# Antibody Fv replacements against a DUF2949 domain-containing protein

The target was a DUF2949 domain-containing protein from Cyanophyceae.

Target sequence: MTSPLLSRLVSFVQTEFGVSNEEVATAFHHHDSATQLPMILWQYGFITTPQLDALFAWLERARFRSVEG

Starting heavy (HC) and light (LC) variable domains, each numbered sequentially: VH: QVQLVQSGAEVKKPGASVKVSCKAFGYTFTGYFIHWVRQAPGQGLEWVGWIHIGLDFVNYAQKFQGRVTMTRDTSISTAYMELSRLRSDDTAVYYCARHELSKFYEDIWGQGTMVTVSS VL: DIQMTQSPSSVSASVGDRVTIACRASESVSNYLNWYQQRPGKAPQLLIYAASTLQSGVPSRFSGSGSGTDFTLTINSLQPEDFATYYCQQFLEHPPTFGGGTKLEIK

This is the structural model for those sequences.
């Protein structure tokens, strides 16, 4: 996941789901956090399954434009 | 006709690995999750993990971390679950199940694959 | 993990009876609660999602109710084909967890 996309993803989950700075920091302690952040957030219970599905929908739109290019 | 068709039964020795396949028919494979759920003989359902097919994101139940790998080949609409270092308590029927984005249930299940681990 | 507790673990009933199966979550799952039917030797099949919404093709004798922690599956006028094991599943939080199942035996 690119750094600009990762920054937008963090902003999205904090703004839309109320994920705290502390929760984000906890997720980033994982060595795979840059590529697996949605699943790490979900595994720690910082987001729910409906929120994860919304995040994947958002991510598909963001990456779909990049991947098709 | 929407369906999931799994590979055939496997008999394995302890310490071996098994790879189960799940082929999707009748829908757009990359738009869904595939869950893997197992059921030991006479027991209930146990979630093993899932994979987002289109984005290739995976998550495994904690007890399977380090022993399970979930993959897919989108060119043949097939998901895979590989379980390594098998032991007798891995004996179970392994199901794949489809989960549509923005739905919160598994609506279509494969027929199951029996994996037997015995000396 | 959210623990799902089903009761009873088994029930024996006659054709035409009304049967009620309970499911309790260890913490609130809102309405993210599903019911599955598993006939002997078959894969599970979705019956009810969102606590009370029938999946397409499920007979109207099946109904679900509840929210939060306490949920009920009801079968009105039990039929011979309803012999099966029934599982609840929460789908709110990781990992999705199933109840232990309720085996329904038809006399």
């Amino acid at each position: 996941m690119t750094s600009p996309l990762l920054s937008r993803l963090v902003s999205f989950v904090q703004t839309e789901f109320g994920v705290s700075n502390e929760e984000v920091a906890t997720a980033f302690h994982h060595h795979d956090s840059a590529t697996q952040l949605p699943m790490i957030l979900w595994q720690y219970g910082f987001i729910t399954t409906p929120q994860l599905d919304a995040l994947f929908a958002w991510l598909e739109r963001a990456r779909f434009r990049s991947v098709e290019g | 006709q929407v369906q999931l068709v799994q590979s055939g039964a496997e008999v394995k020795k302890p310490g071996a690995s098994v790879k189960v396949s799940c082929k999707a028919f009748g829908y757009t494979f990359t738009g869904y999750f595939i869950h893997w759920v197992r059921q030991a003989p006479g027991q209930g359902l146990e979630w093993v993990g899932w994979i987002h097919i289109g984005l290739d994101f995976v998550n495994y139940a904690q007890k399977f971390q380090g022993r399970v790998t979930m993959t897919r080949d989108t060119s043949i609409s097939t998901a895979y679950m590989e379980l390594s270092r098998l032991r007798s308590d891995d004996t179970a029927v392994y199901y794949c199940a489809r989960h549509e984005l923005s739905k919160f249930y598994e609506d279509i299940w494969g027929q199951g694959t029996m994996v037997t681990v015995s000396s | 993990d959210i623990q799902m507790t089903q009761s009873p673990s088994s029930v024996s009933a006659s054709v035409g009876d009304r049967v009620t199966i309970a499911c309790r979550a260890s913490e609130s799952v809102s309405n993210y609660l599903n019911w599955y039917q598993q006939r002997p030797g078959k894969a599970p099949q979705l019956l009810i999602y969102a606590a009370s919404t029938l999946q397409s093709g499920v007979p109207s004798r099946f109904s679900g109710s509840g929210s939060g922690t306490d949920f009920t599956l009801t079968i009105n006028s039990l039929q011979p084909e309803d012999f099966a094991t029934y599982y609840c599943q929460q789908f709110l939080e990781h990992p999705p967890t199933f109840g232990g199942g309720t085996k329904l035996e038809i006399k």

Every structure and binding outcome described here came from prediction, not measurement.

## HC Phe57→Leu

HC Phe57→Leu was predicted to be deleterious relative to the starting design. The CDR-H2 phenylalanine had rested against target Gln36, Pro38, Met39, Phe56 and Leu59. The candidate could not be placed reliably, but leucine was probably too small to cover this largely hydrophobic patch.

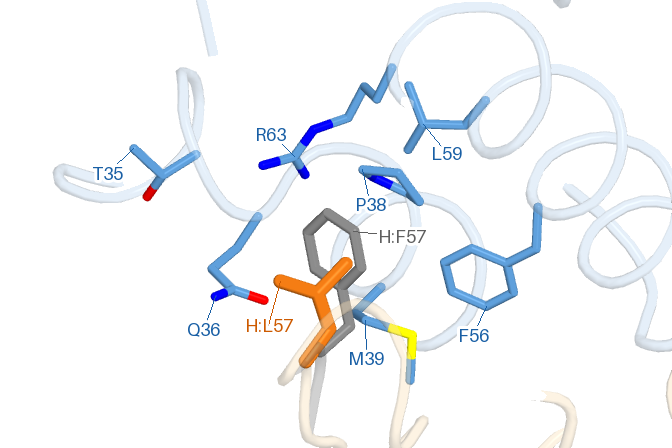
HC Phe57→Leu overlaid on the earlier pose, with the old side chain gray, the new one orange and target residues, including Met39 and Phe56, blue. Each close-up shows one of several predicted models, with close polar atoms joined by dashes; the text follows the consensus of the predictions, so the two can differ.

## HC Phe57→Met + HC Leu101→Asn + HC Phe104→His

HC Phe57→Met + HC Leu101→Asn + HC Phe104→His came out behind in the prediction, with an uncertain binding mode. Besides removing the CDR-H2 ring, it made CDR-H3 more polar where HC Leu101 had met target Asp53 and Ala57, and HC Phe104 had covered target Thr49, Pro50 and Asp53. Any of these changes could have been responsible.

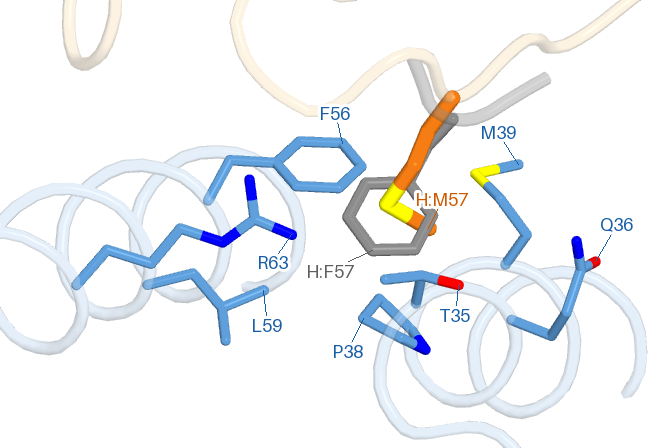
HC Phe57→Met with target Pro38, Met39, Phe56 and Leu59.

## HC Phe57→Trp

HC Phe57→Trp was predicted to be deleterious and gave no dependable complex. Aromatic character alone thus seemed insufficient on the patch around target Met39, where the larger indole may have fitted poorly.

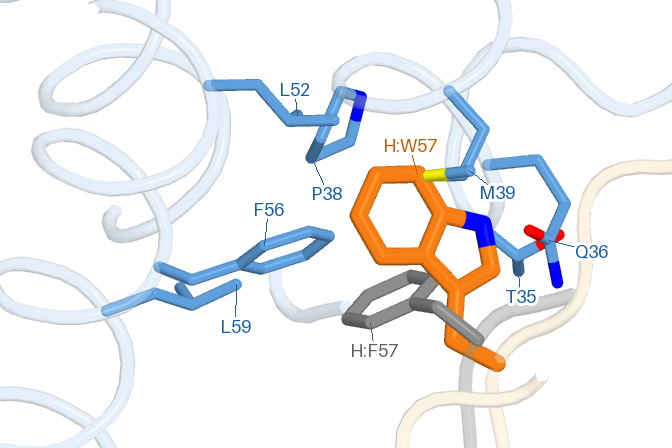
HC Phe57→Trp superimposed on the earlier pose, near target Met39, Leu52 and Phe56.

## LC Glu93→Asp

LC Glu93→Asp was predicted to be neutral and was not kept. The CDR-L3 glutamate had only grazed target Trp42 and Thr49. Aspartate also brushed target Gly45, Ile47 and Thr48, while the backbone hydrogen bond from HC Ser102 to target Asp53 disappeared. Neither acidic side chain appeared to contribute much.

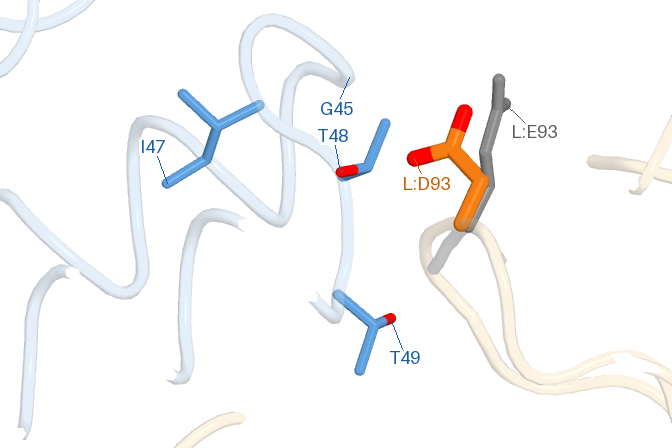
LC Glu93→Asp beside target Gly45, Ile47, Thr48 and Thr49.

## HC Phe33→Arg + HC Leu55→Val + LC His94→Trp

The prediction put HC Phe33→Arg + HC Leu55→Val + LC His94→Trp behind the starting design. Originally, HC Phe33 contacted target Phe56, HC Leu55 reached target Phe56, Glu60 and Arg63, and LC His94 lay against target Trp42 and Gln43. Without a reliable model, the effects of added charge, shorter reach and extra bulk remained unresolved.

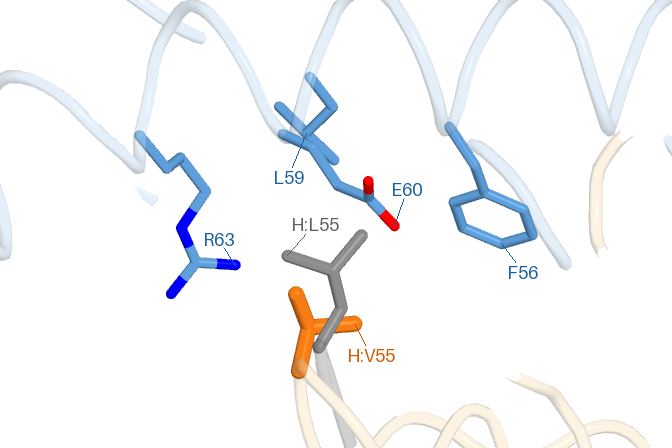
HC Leu55→Val overlaid on the earlier pose, with target Phe56, Leu59, Glu60 and Arg63.

## HC Ser102→Gly

HC Ser102→Gly was predicted to be strongly beneficial and became the best design so far. This CDR-H3 position kept its backbone hydrogen bond to target Asp53, while neighboring HC Leu101 eased away from that aspartate. The contacts did not explain so large a gain, although glycine's conformational freedom may have let the loop form the bond with less strain.

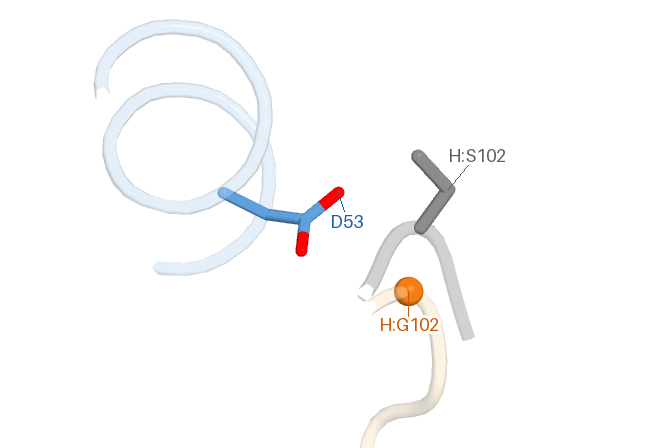
HC Ser102→Gly next to target Asp53.

## HC Gly102→Tyr + LC Phe91→Pro + LC Pro96→Val

HC Gly102→Tyr + LC Phe91→Pro + LC Pro96→Val came out far behind the best design so far in the prediction, and its placement was uncertain. LC Phe91 had engaged target Thr49 through packing and a backbone hydrogen bond, and LC Pro96 had sat against target Trp42. Changing glycine and proline positions together may have reshaped both CDR3 loops.

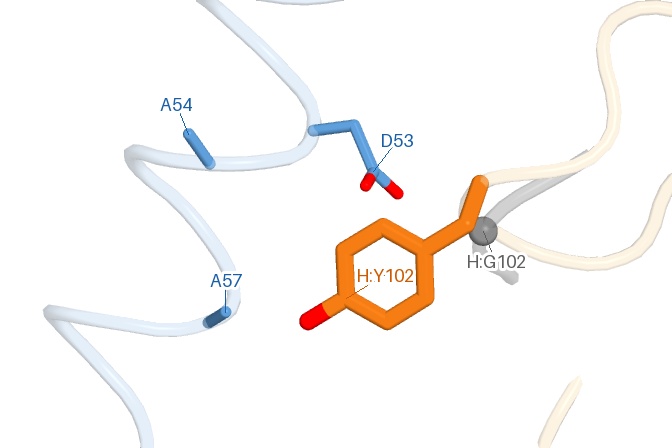
HC Gly102→Tyr superimposed on the earlier pose, near target Asp53, Ala54 and Ala57.

## HC Phe57→Ser + LC His94→Val + LC Pro96→Leu

HC Phe57→Ser + LC His94→Val + LC Pro96→Leu was predicted to be strongly deleterious. No trustworthy complex emerged. Serine presumably left the patch around target Met39 uncovered, but both LC replacements also altered side chains that had enclosed target Trp42.

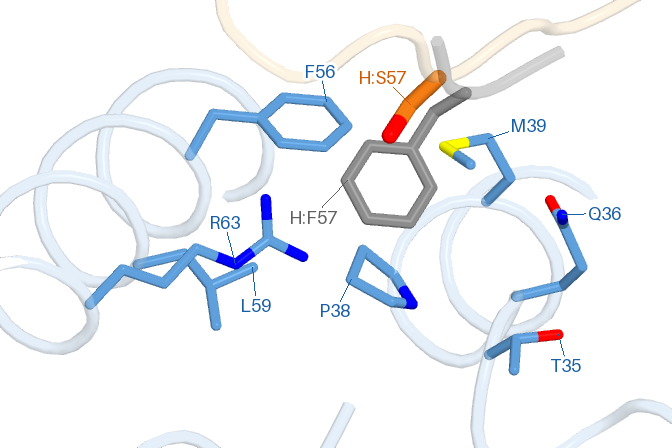
HC Phe57→Ser with target Pro38, Met39, Phe56 and Leu59.

## HC Asp56→His

HC Asp56→His came out behind in the prediction. Both side chains only skimmed target Gln36 from CDR-H2, so local contacts offered no explanation. Elsewhere, HC Leu101 again pressed against target Asp53, as in the starting design.

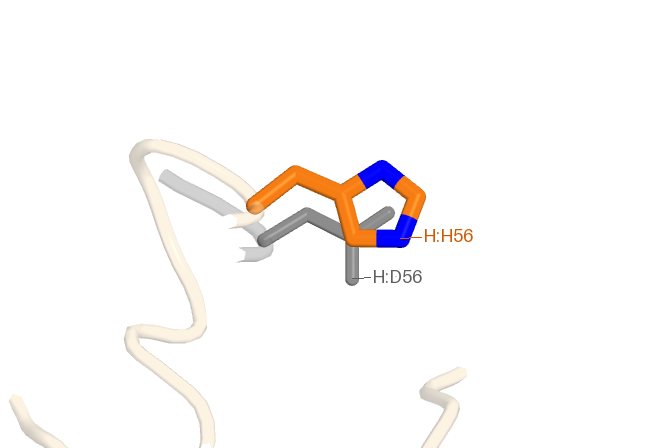
HC Asp56→His, with no target residue near enough to be drawn.

## HC His52→Phe

For HC His52→Phe, the predicted effect was strongly deleterious. The CDR-H2 histidine had leaned on target Phe56, and the candidate had no well-defined binding mode. A larger, nonpolar ring may have been ill suited to this spot beside target Glu60.

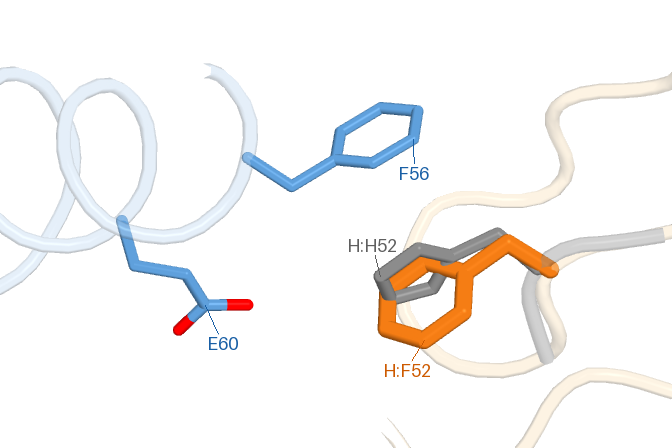
HC His52→Phe overlaid on the earlier pose, beside target Phe56 and Glu60.

## HC Val58→Leu + HC Phe104→Thr + LC Pro96→Trp

HC Val58→Leu + HC Phe104→Thr + LC Pro96→Trp fell far behind in the prediction and could not be positioned with confidence. HC Val58 had bonded to target Gln36 through its backbone, which leucine could in principle preserve. Lost aromatic cover over target Pro50 or crowding at target Trp42 seemed likelier causes, though neither was isolated.

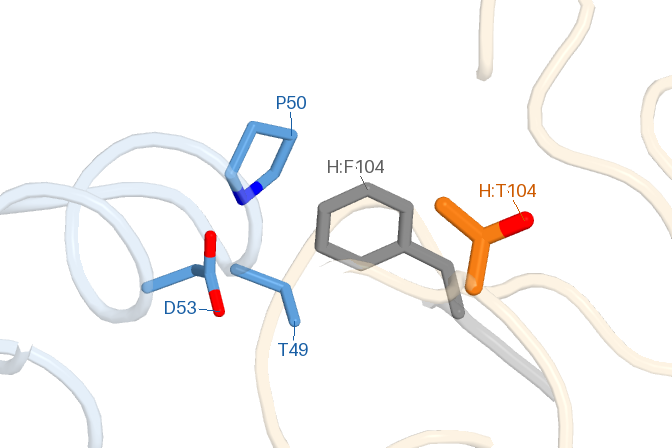
HC Phe104→Thr superimposed on the earlier pose, with target Thr49, Pro50 and Asp53.

## HC Phe57→Tyr

HC Phe57→Tyr was predicted to be strongly deleterious, leaving no reliable complex. Phenylalanine had nestled among target Thr35, Gln36, Pro38, Met39, Phe56 and Leu59, where an added hydroxyl may have lacked room or a hydrogen-bond partner. Together with the leucine and tryptophan candidates, this suggested a site closely matched to phenylalanine.

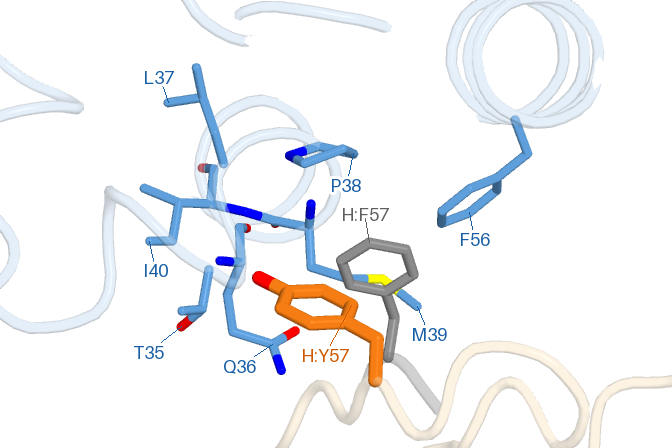
HC Phe57→Tyr overlaid on the earlier pose, near target Thr35 through Ile40 and Phe56.

## LC Leu92→Met

LC Leu92→Met came out far behind in the prediction. Methionine preserved the CDR-L3 backbone hydrogen bonds to target Thr49 and the contact with target Thr48, but lost leucine's packing against target Pro50. The flexible, unbranched chain probably covered that proline less well. HC Leu101 also returned to target Asp53.

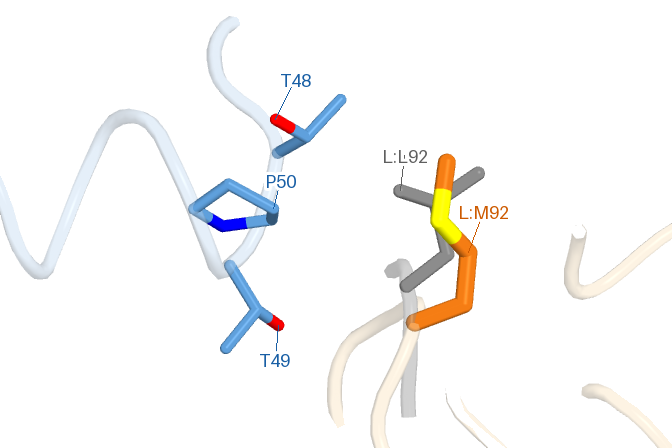
LC Leu92→Met beside target Thr48, Thr49 and Pro50.

## LC Glu93→Arg

LC Glu93→Arg was predicted to be beneficial and joined HC Gly102 in the best design so far. Where glutamate had made only glancing contacts, arginine formed a hydrogen bond to the backbone of Gly45 in a target loop. Its long side chain can donate to a carbonyl, unlike either carboxylate, which plausibly explained the gain.

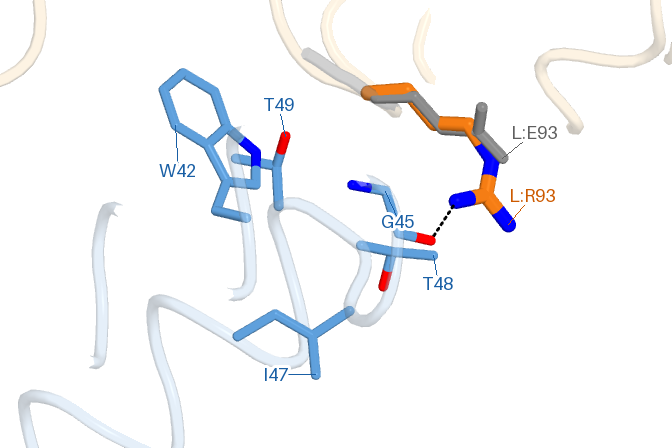
LC Glu93→Arg with target Trp42, Gly45, Ile47, Thr48 and Thr49.

## HC Val58→Met + HC Leu101→Phe + LC Leu92→Phe

HC Val58→Met + HC Leu101→Phe + LC Leu92→Phe came out ahead in the prediction, and all three replacements were carried forward. HC Met58 retained the backbone bond to target Gln36, and HC Phe101 stayed in marginal contact with target Asp53 and Glu60. LC Phe92 maintained the bonds to target Thr49 and the packing against target Thr48 and Pro50. Aromatic rings often pair well with proline, but the unchanged contacts did not identify the source of the gain.

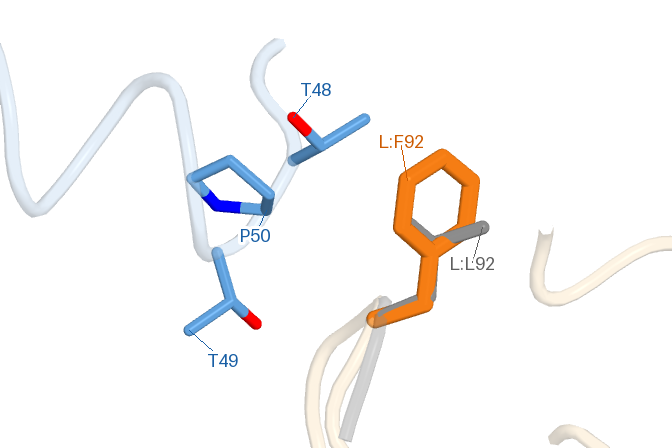
LC Leu92→Phe near target Thr48, Thr49 and Pro50.

## HC His52→Tyr + HC Phe101→Leu + LC Phe92→Leu

HC His52→Tyr + HC Phe101→Leu + LC Phe92→Leu was predicted to be strongly deleterious, despite added contacts. HC Tyr52 stayed against target Phe56 and hydrogen-bonded to target Glu60, HC Leu101 settled onto target Asp53, Phe56 and Ala57, and LC Leu92 kept the same partners. Hydrogen bonds also appeared from the HC Gly54 backbone to target Arg63 and from HC His99 to target Asp53. These contacts did not explain the loss. A larger ring at HC position 52 had fared poorly before, but the two reversions could also have contributed.

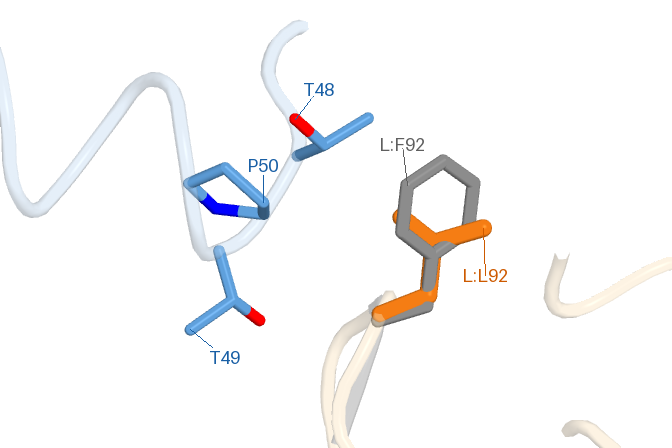
LC Phe92→Leu with target Thr48, Thr49 and Pro50.

## HC Gly102→Tyr

On its own, HC Gly102→Tyr came out far behind in the prediction. Tyrosine reached target Ala57, but the backbone hydrogen bond to target Asp53 was lost. Along with glycine's advantage over serine, this implied that the loop approached the target helix best without a side chain here.

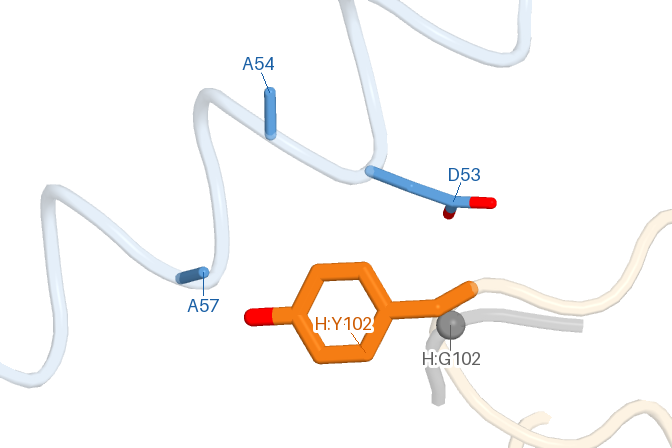
HC Gly102→Tyr beside target Asp53, Ala54 and Ala57.

## Overall best design and target preferences

The top-ranked design carried HC Val58→Met + HC Leu101→Phe + HC Ser102→Gly + LC Leu92→Phe + LC Glu93→Arg. It came out far ahead of the start in the prediction, with a confidently modelled interface.

Its sequence was: VH: QVQLVQSGAEVKKPGASVKVSCKAFGYTFTGYFIHWVRQAPGQGLEWVGWIHIGLDFMNYAQKFQGRVTMTRDTSISTAYMELSRLRSDDTAVYYCARHEFGKFYEDIWGQGTMVTVSS VL: DIQMTQSPSSVSASVGDRVTIACRASESVSNYLNWYQQRPGKAPQLLIYAASTLQSGVPSRFSGSGSGTDFTLTINSLQPEDFATYYCQQFFRHPPTFGGGTKLEIK

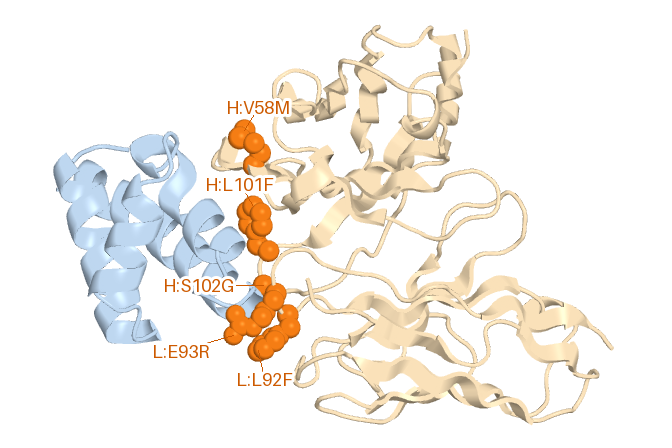
The whole final complex, with the target pale blue, the binder pale orange and side chains that differ from the start as orange spheres.

The predictions favored a largely aromatic and hydrophobic binding surface. HC Phe33, His52, Leu55 and Phe57 surrounded target Phe56, while HC Trp47, Trp50 and Asn59 and LC His94 and Pro96 gathered around target Trp42. HC Phe104 and LC Tyr32, Phe91 and Phe92 covered the target stretch from Thr48 to Pro50.

Among the side chains tried, the predictions preferred phenylalanine at HC 57, histidine at HC 52, and glycine at HC 102 with its backbone bond to target Asp53. They also favored a residue at LC 92 that reached target Pro50, such as phenylalanine or leucine, and a long hydrogen-bond donor, arginine, at LC 93. They disfavored resizing or hydroxylating HC Phe57, enlarging HC His52 or Gly102, histidine at HC 56 and methionine at LC 92. Replacing HC Phe104, LC His94 or LC Pro96 also looked unfavorable, although these positions were changed only in combinations.